Shaping a minibinder for a cyclic nucleotide-binding domain

A lone tryptophan sits on a helix of our target, a cyclic nucleotide-binding domain-containing protein from Alphaproteobacteria. Around it lie nonpolar side chains, charged residues and the chain's N-terminal loop. Every structure and binding outcome here comes from computation, and none from measurement.

The target: MKLPLPVDQFIRHQPRLVISQGLPVISAGIATDQAYYLMSGKAKDISASRVKKAFDAGDMISFVAFLALDSYATDVIAKTRCEVLAIPRHVIEDQWGSEDIASWVFACSMASDVVKKQNPTMVDYVK

The starting binder, 82 residues with three helices: DEEEEEALEEALRKIEKKLDKLEKKPDKGDDPDDFFDFIEEATDILELLFALLFAAAGNPEFYKEFRRLMKRFYKIWSRYRR

The two are predicted to dock like this:
């Protein structure tokens, strides 16, 4: 279930993208310089090894990859027309790290463990 | 405001329910399906906690709850990982 989050305070300062049905929200190989929040629509991860395959409004798209990897490992395709918030990495790190650096370090470590356990061949790409 | 707080409270309850589910998994078995089920749920929890953190920015009470849930999640994850 998606959170009905009060993201208004945060969203006003971040770029919004409109992605047509069938087009990529994330392409494999793109740097994890931005996290993607699905504002509306539905998206799916169409590649083999992933932790979560489908995304609905309110989801962070491929957030484990954002935390664990230098580049996104899979393609995520818009199943419907999507509106997506692109959040720069430094914005996320400043918000989380300035409030609780220990939780940030833990989250990154957990995401790395998840990726390694799901895809042993990805170990060289884990931060 | 009240609608935002109600949504955040519901999010906290959902995360705690998911943590309860993870904690009740009996042990780290050899069944690959059990591993993927655990990882999928753990990923959902992590994503919800992250969304909660952004939504609750500047609110000490929600931040306190976020830290409590992260600590609990860490304990469950560490036990399962062993």
């Amino acid at each position: 279930m998606k959170l009905p989050l009060p993201v208004d305070q945060f969203i006003r300062h971040q770029p919004r993208l409109v992605i047509s049905q069938g087009l990529p929200v994330i392409s494999a190989g793109i740097a994890t310089d931005q996290a993607y929040y699905l504002m509306s629509g539905k998206a799916k991860d169409i590649s083999a090894s992933r932790v979560k395959k489908a995304f609905d409004a309110g989801d962070m798209i491929s957030f484990v990859a954002f935390l664990a990897l230098d580049s996104y490992a899979t393609d995520v395709i818009a199943k419907t027309r999507c509106e997506v918030l692109a959040i720069p990495r430094h914005v996320i790190e400043d918000q989380w790290g300035s409030e609780d650096i220990a939780s940030w370090v833990f989250a990154c470590s957990m995401a790395s463990d998840v990726v390694k356990k799901q895809n042993p061949t990805m170990v060289d790409y884990v931060k | 405001d009240e609608e935002e707080e109600e949504a955040l409270e519901e999010a906290l309850r959902k995360i705690e329910k998911k943590l309860d589910k993870l904690e009740k998994k009996p042990d780290k078995g050899d069944d690959p399906d059990d591993f993927f089920d655990f990882i999928e749920e753990a990923t959902d929890i992590l994503e919800l906690l992250f969304a909660l953190l952004f939504a609750a920015a500047g609110n000490p009470e929600f931040y306190k709850e976020f830290r409590r849930l992260m600590k609990r999640f860490y304990k469950i994850w560490s036990r399962y990982r062993r």

Each round alters the best design so far and is judged against it. Substitutions are always in the binder, and the residues they touch are always the target's. The target's tryptophan is Trp96.

What happens with F35A, F54N, Y63W and F66L? The binder's Phe35 rests on Lys117, Phe54 on Phe10, Ile92 and Gln95, and Phe66 on Trp96 and Ser103. Its Tyr63 lies against Glu99 and Asp100, hydrogen-bonding to the backbone of Glu99.

Prediction: computed binding goes down, and no reliable pose emerges. Losing three aromatic rings may remove too much packing, but we cannot blame any single substitution.

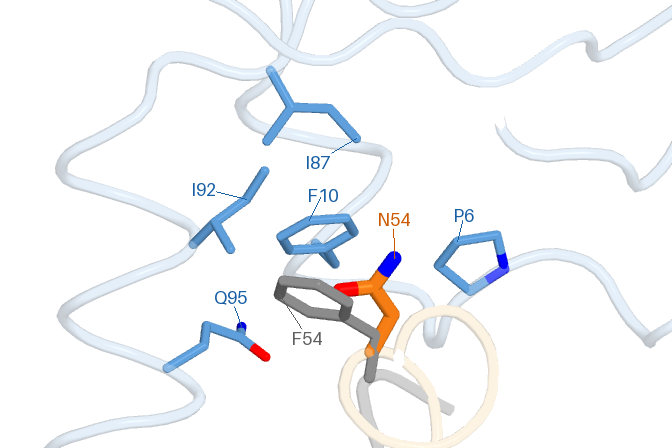
F54N near the target's Phe10, Ile92 and Gln95, with the old side chain gray, the new one orange and target residues blue. Dashes in these pictures mark polar contacts in a single prediction; a bond that most other predictions lack is treated as absent in the text.

How about F35L with L48I? The binder's Phe35 meets Lys117, and its Leu48 meets Leu3.

Prediction: computed binding hardly moves, so we keep the starting design. Leu35 only grazes Lys117 and Ile48 has no lasting partner, suggesting that neither original contact contributes much.

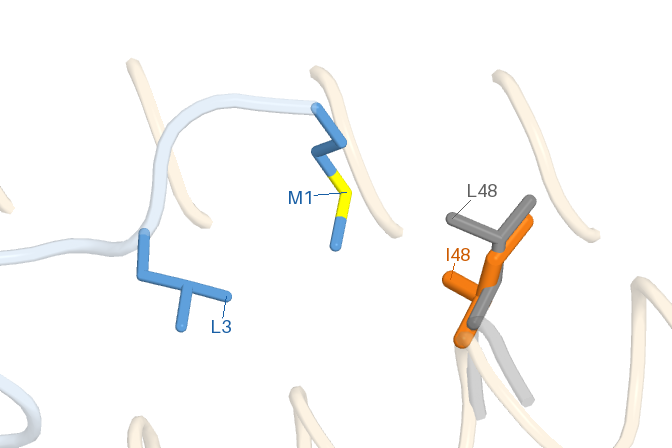
L48I beside the target's Met1 and Leu3.

What follows from K14R, L46Q and W77I? The binder's Lys14 touches Met1, Leu46 sits against Leu67 and Ala107, and Trp77 covers Met110, Asp113 and Val114.

Prediction: this is expected to be a weaker binder, with no dependable placement on the target. A polar amide among nonpolar neighbors could be costly, as could losing the broad tryptophan ring.

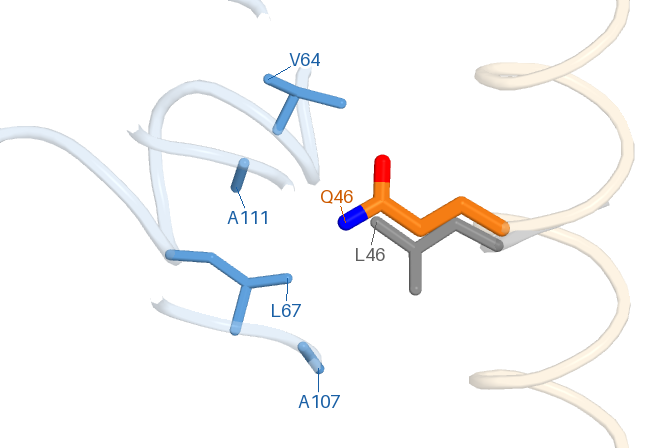
L46Q laid onto the earlier design's pose, near the target's Val64, Leu67 and Ala107.

What do I39L and A51L do? On the binder's second helix, Ile39 contacts Val51, Val114 and Gln118, while Ala51 reaches only Leu5.

Prediction: computed binding goes up sharply, and this becomes the best design so far. Leu39 retains only Val51, but the binder's Leu51 now spans Leu5, Tyr37 and Met60. The binder's Phe36 also picks up Gln118, and its Glu47 picks up Met60. Leucine probably fills nonpolar space that alanine left empty, although the two substitutions share the credit.

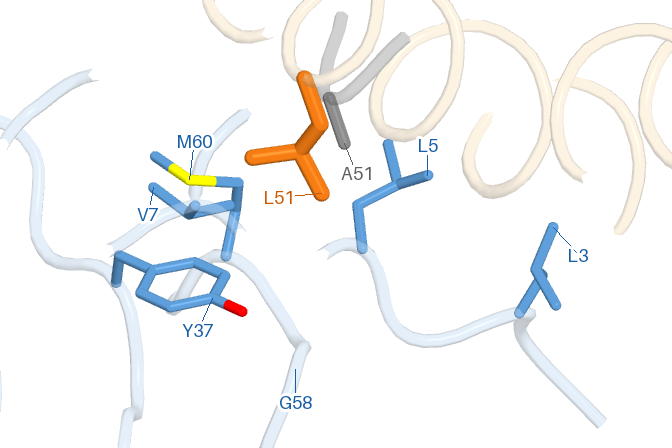
A51L among the target's Leu5, Tyr37 and Met60.

On the third helix, what comes of F66E, R67Y and R81K? The binder's Phe66 leans on Trp96, Arg67 leans on Asp100, and Arg81 forms a salt bridge with Asp113.

Prediction: computed binding goes down steeply. Lys81 preserves the salt bridge, but Tyr67 merely brushes Asp100 and Ser103, and Glu66 holds no steady contact. Replacing a ring with a negative charge near the target's Trp96 and its acidic neighbors is a likely cause.

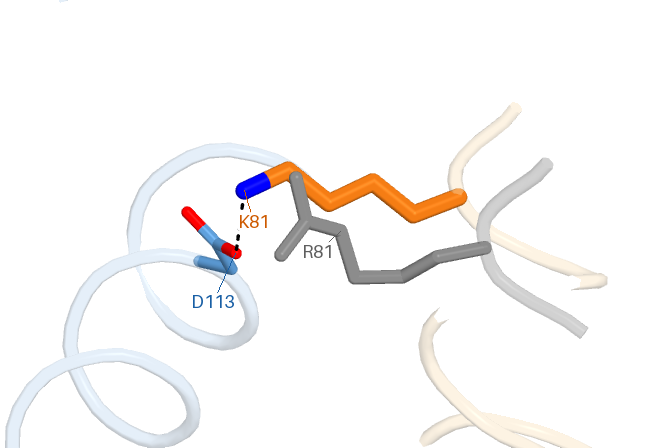
R81K beside the target's Asp113.

Where do E4M, A42G and D44F take us? The binder's Glu4 skims Gln9, Ala42 skims Met110, and Asp44 makes a salt bridge with Lys52.

Prediction: a much weaker binder is expected. Met4 settles on Pro6, Gly42 still skims Met110, and Phe44 finds no regular partner. The salt bridge is gone, but glycine also tends to destabilize helices, so the cause may lie within the binder.

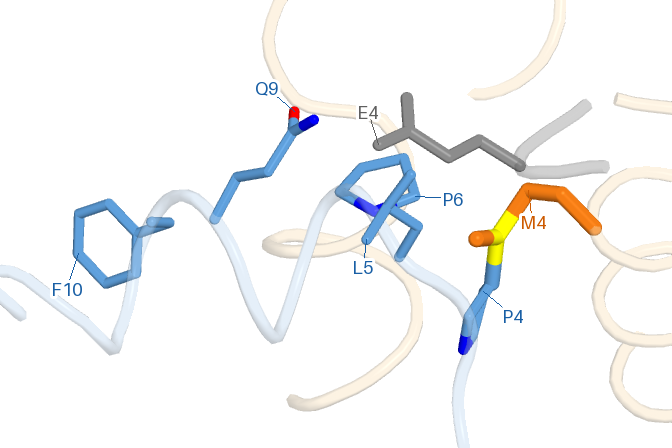
E4M near the target's Pro6 and Gln9.

What about D44E, Y74M and R81I? The binder's Asp44 and Arg81 form salt bridges with Lys52 and Asp113 respectively, and its Tyr74 rests on Phe106.

Prediction: computed binding goes up, and we carry all three forward. Glu44 has no consistent contact in this model, Met74 stays on Phe106, and Ile81 lies against Lys117. The binder's Tyr63 regains its hydrogen bond to the Glu99 backbone. Nonpolar packing may help, and both salt bridges appear dispensable, which suggests the lost bridge alone does not explain the previous round.

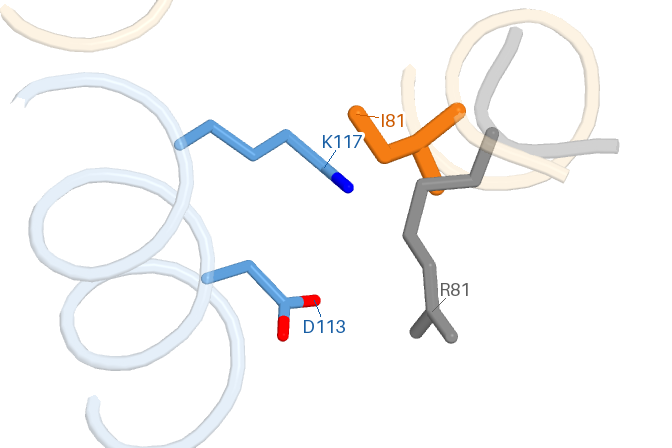
R81I near the target's Asp113 and Lys117.

How does the design respond to F36Q and F73T? The binder's Phe36 lies on Arg50 and Gln118, and its Phe73 on Phe106 and Met110.

Prediction: the predicted affinity falls. Gln36 scarcely reaches Gln118, while Thr73 keeps both partners. Although the binder's Leu39 gains contacts nearby, the polar replacements probably cover less surface than the rings did.

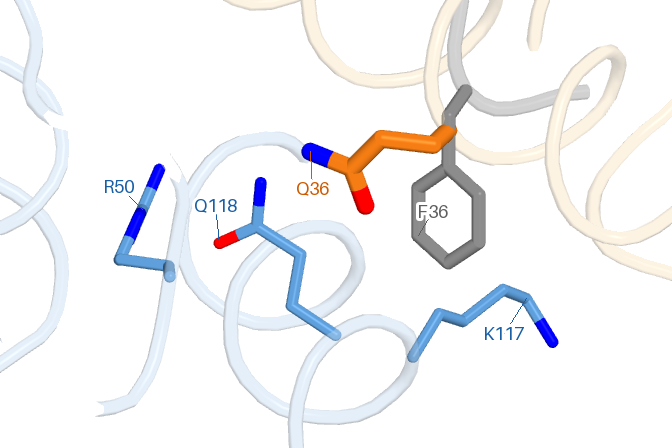
F36Q near the target's Arg50, Lys117 and Gln118.

What is the effect of K14L and D33N? The binder's Lys14 lightly touches Met1, and its Asp33 lightly touches Arg50.

Prediction: the predicted affinity stays about level, and neither is kept. Leu14 brushes Lys2 and Leu3, and Asn33 has no stable contact. Both positions seem peripheral.

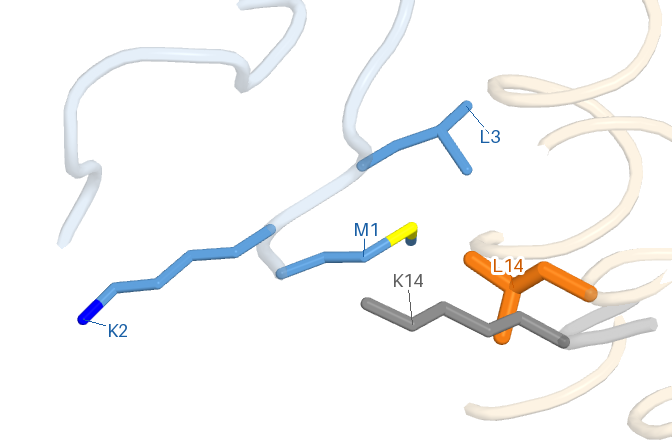
K14L beside the target's Met1, Lys2 and Leu3.

What should we expect of D33R, F50K, F73Y and W77Y? The binder's Asp33 grazes Arg50, and Phe50 nestles among Met60, Phe63, Ile92 and Trp96. Its Phe73 and Trp77 share Phe106 and Met110, with Trp77 also reaching Val114.

Prediction: computed binding goes down heavily, leaving no trustworthy pose. F50K is the leading suspect, since burying a charge in a hydrophobic pocket is expensive, but the other three may contribute.

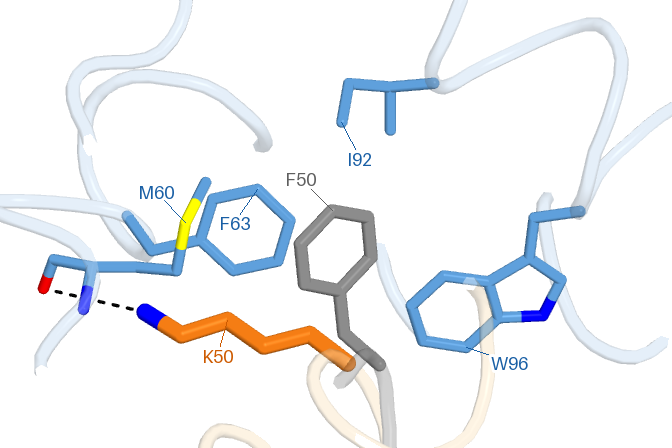
F50K among the target's Met60, Phe63, Ile92 and Trp96.

How do K18S and L52D fare? The binder's Lys18 has no regular target contact, and its Leu52 just reaches Leu3.

Prediction: the variant is expected to be a weaker binder. Neither new residue holds on to the target, so contacts explain little. Aspartate is a poor helix former and may unsettle the binder's second helix.

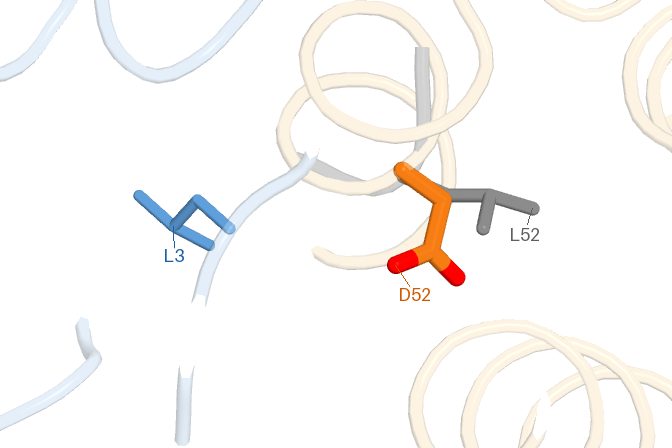
L52D near the target's Leu3.

What changes with A55L and M74V? The binder's Ala55 sits on Pro6, and its Met74 on Phe106.

Prediction: down goes the computed binding. Val74 keeps Phe106, but Leu55 only skims Leu5, Pro6 and Val7, and the binder's Glu4 and Leu8 both lose Pro6. Leucine may be too long here, nudging the target's N-terminal loop away.

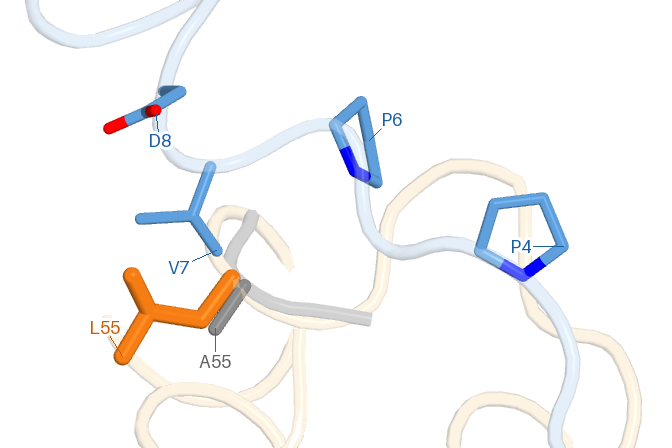
A55L beside the target's Pro6 and Val7.

What results from F35M, A42E, E47R and L51V? The binder's Phe35 rests on Lys117, Ala42 grazes Met110, Glu47 lies against Met60 and Phe63, and Leu51 against Tyr37 and Met60.

Prediction: the predicted affinity falls a long way, and no pose can be trusted. A new charge, a reversed charge and a shorter side chain at binder position 51 could each disturb the fit.

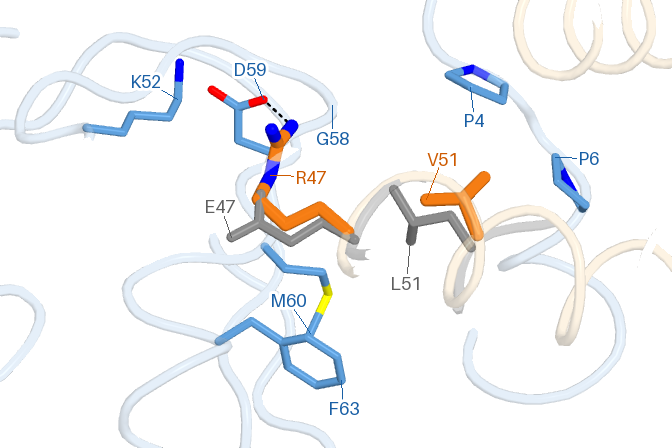
E47R and L51V near the target's Lys52, Met60 and Phe63.

And F36H with L51S? The binder's Phe36 covers Arg50 and Gln118, while its Leu51 covers Tyr37 and Met60.

Prediction: we expect a far weaker binder. The pose shifts, His36 makes only glancing contact with Lys117 and Gln118, and Ser51 hydrogen-bonds to the backbone of Gly58 and Met60. Those bonds apparently cannot make up for the nonpolar packing lost at the two positions.

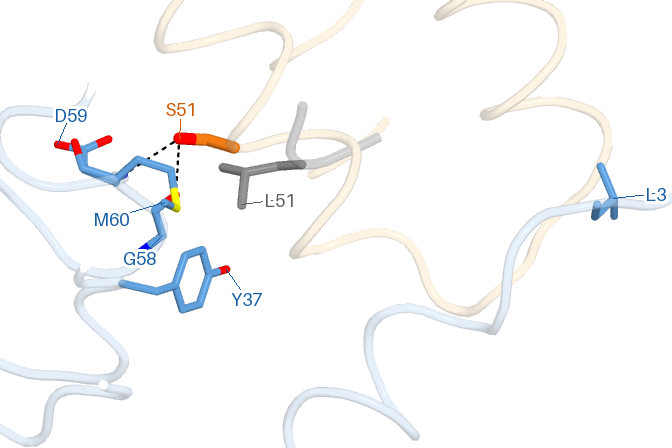
L51S near the target's Tyr37, Gly58 and Met60.

What do we get from E40D, A55V, Y63L and F66W? The binder's Glu40 brushes Arg50, Val51 and Lys52, and Ala55 sits on Pro6. Its Tyr63 rests on Glu99 and hydrogen-bonds to that residue's backbone, while Phe66 now only grazes Trp96, Asp100 and Ser103.

Prediction: the predicted affinity rises, and all four join the best design so far. Asp40 brushes Arg50 and Gln118, Val55 meets Pro6 and Val7, and Leu63 stays on Glu99 without the hydrogen bond. Trp66 presses against Trp96, Glu99 and Asp100, while the binder's Met70 gains Trp96 and its Arg67 forms a salt bridge with Glu99. The larger ring plausibly closes a gap, and compact valine may fit where leucine did not, though neither is tested alone.

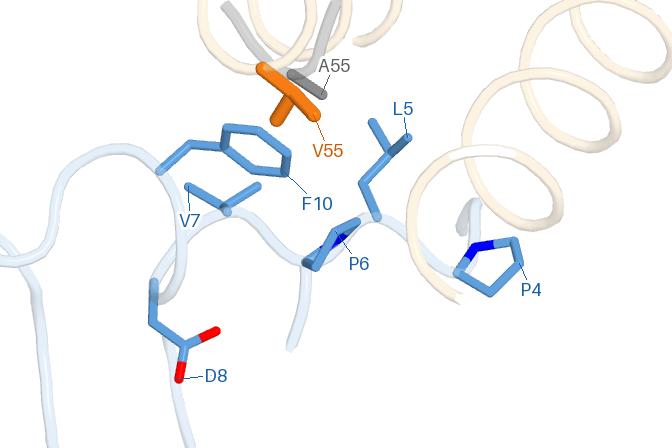
A55V beside the target's Pro6 and Val7.

What about E3I and F54V? The binder's Glu3 has no steady target partner, and its Phe54 lies against Val91 and Gln95.

Prediction: computed binding is essentially unchanged, so neither is adopted. Ile3 also lacks a partner, and Val54 lightly touches the target's Val7, Phe10, Ile11 and Gln95. A smaller nonpolar residue seems tolerable here, whereas polar asparagine was part of a variant that lost its pose.

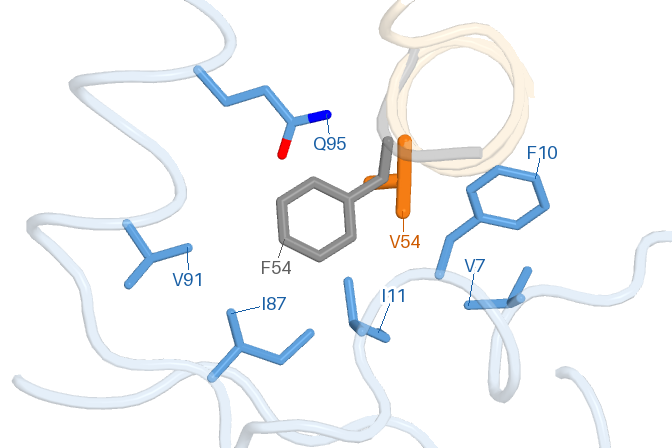
F54V near the target's Phe10, Val91 and Gln95.

How do A11L and L51Q play out? The binder's Ala11 tucks against Leu3 and Leu5, and its Leu51 against Tyr37 and Met60.

Prediction: a weaker binder is expected. Leu11 loses both contacts, and the binder's Lys14 and Ile15 lose Leu3, perhaps through crowding. Gln51 hydrogen-bonds to the Gly58 backbone but gives up leucine's packing, echoing serine at this position.

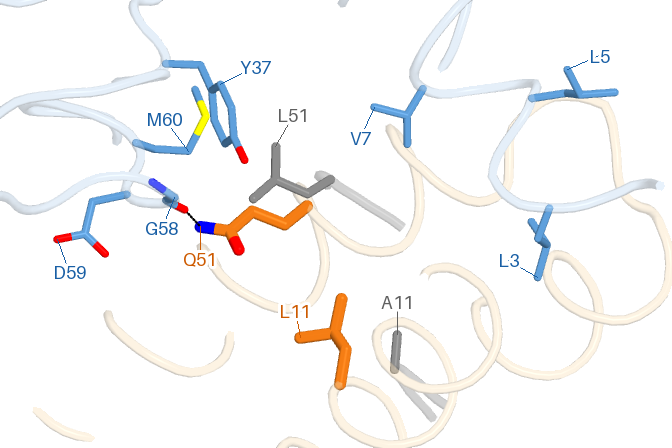
L51Q and A11L near the target's Leu3, Leu5, Tyr37, Gly58 and Met60.

The overall best design carries I39L, E40D, D44E, A51L, A55V, Y63L, F66W, Y74M and R81I. It is expected to be a much stronger binder than the start, and its interface is modelled with confidence.

Its sequence: DEEEEEALEEALRKIEKKLDKLEKKPDKGDDPDDFFDFLDEATEILELLFLLLFVAAGNPEFLKEWRRLMKRFMKIWSRYIR

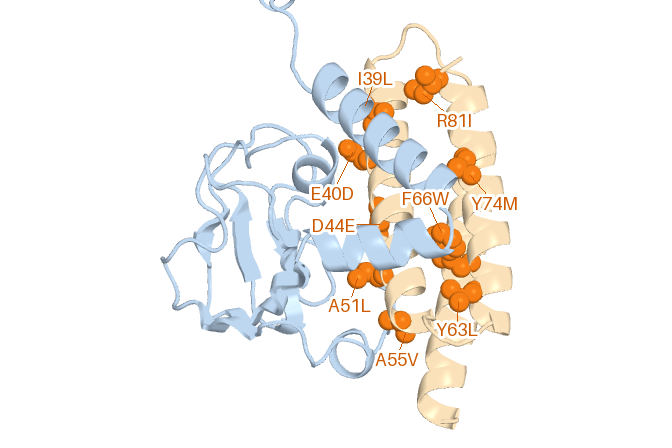
The final complex, with the target pale blue, the binder pale orange and side chains that differ from the start as orange spheres.

So what does this target want? The predictions favor a largely nonpolar face on the binder's second and third helices. At its center, the binder's Phe50 fills the pocket of Met60, Phe63, Ile92 and Trp96, its Leu51 covers Tyr37 and Met60, and its Trp66 lies against Trp96. The binder's Leu46, Met70, Phe73, Met74 and Trp77 line the target helix bearing Phe106, Ala107 and Met110, and a ring at binder position 36 suits Arg50 and Gln118. Against the target's N-terminal loop, the models favor compact side chains such as the binder's Ala11 and Val55.

Salt bridges seem secondary. In the final model the binder's Glu44 pairs with Lys2 and its Arg67 with Glu99, but two earlier bridges disappeared as predicted affinity rose. Since substitutions always came in groups, the warnings are inferences too. The predictions argue against polar or charged residues at binder positions 46, 50, 51 and 66, smaller replacements for its Trp77, leucine at its positions 11 and 55, and poor helix formers within its second helix.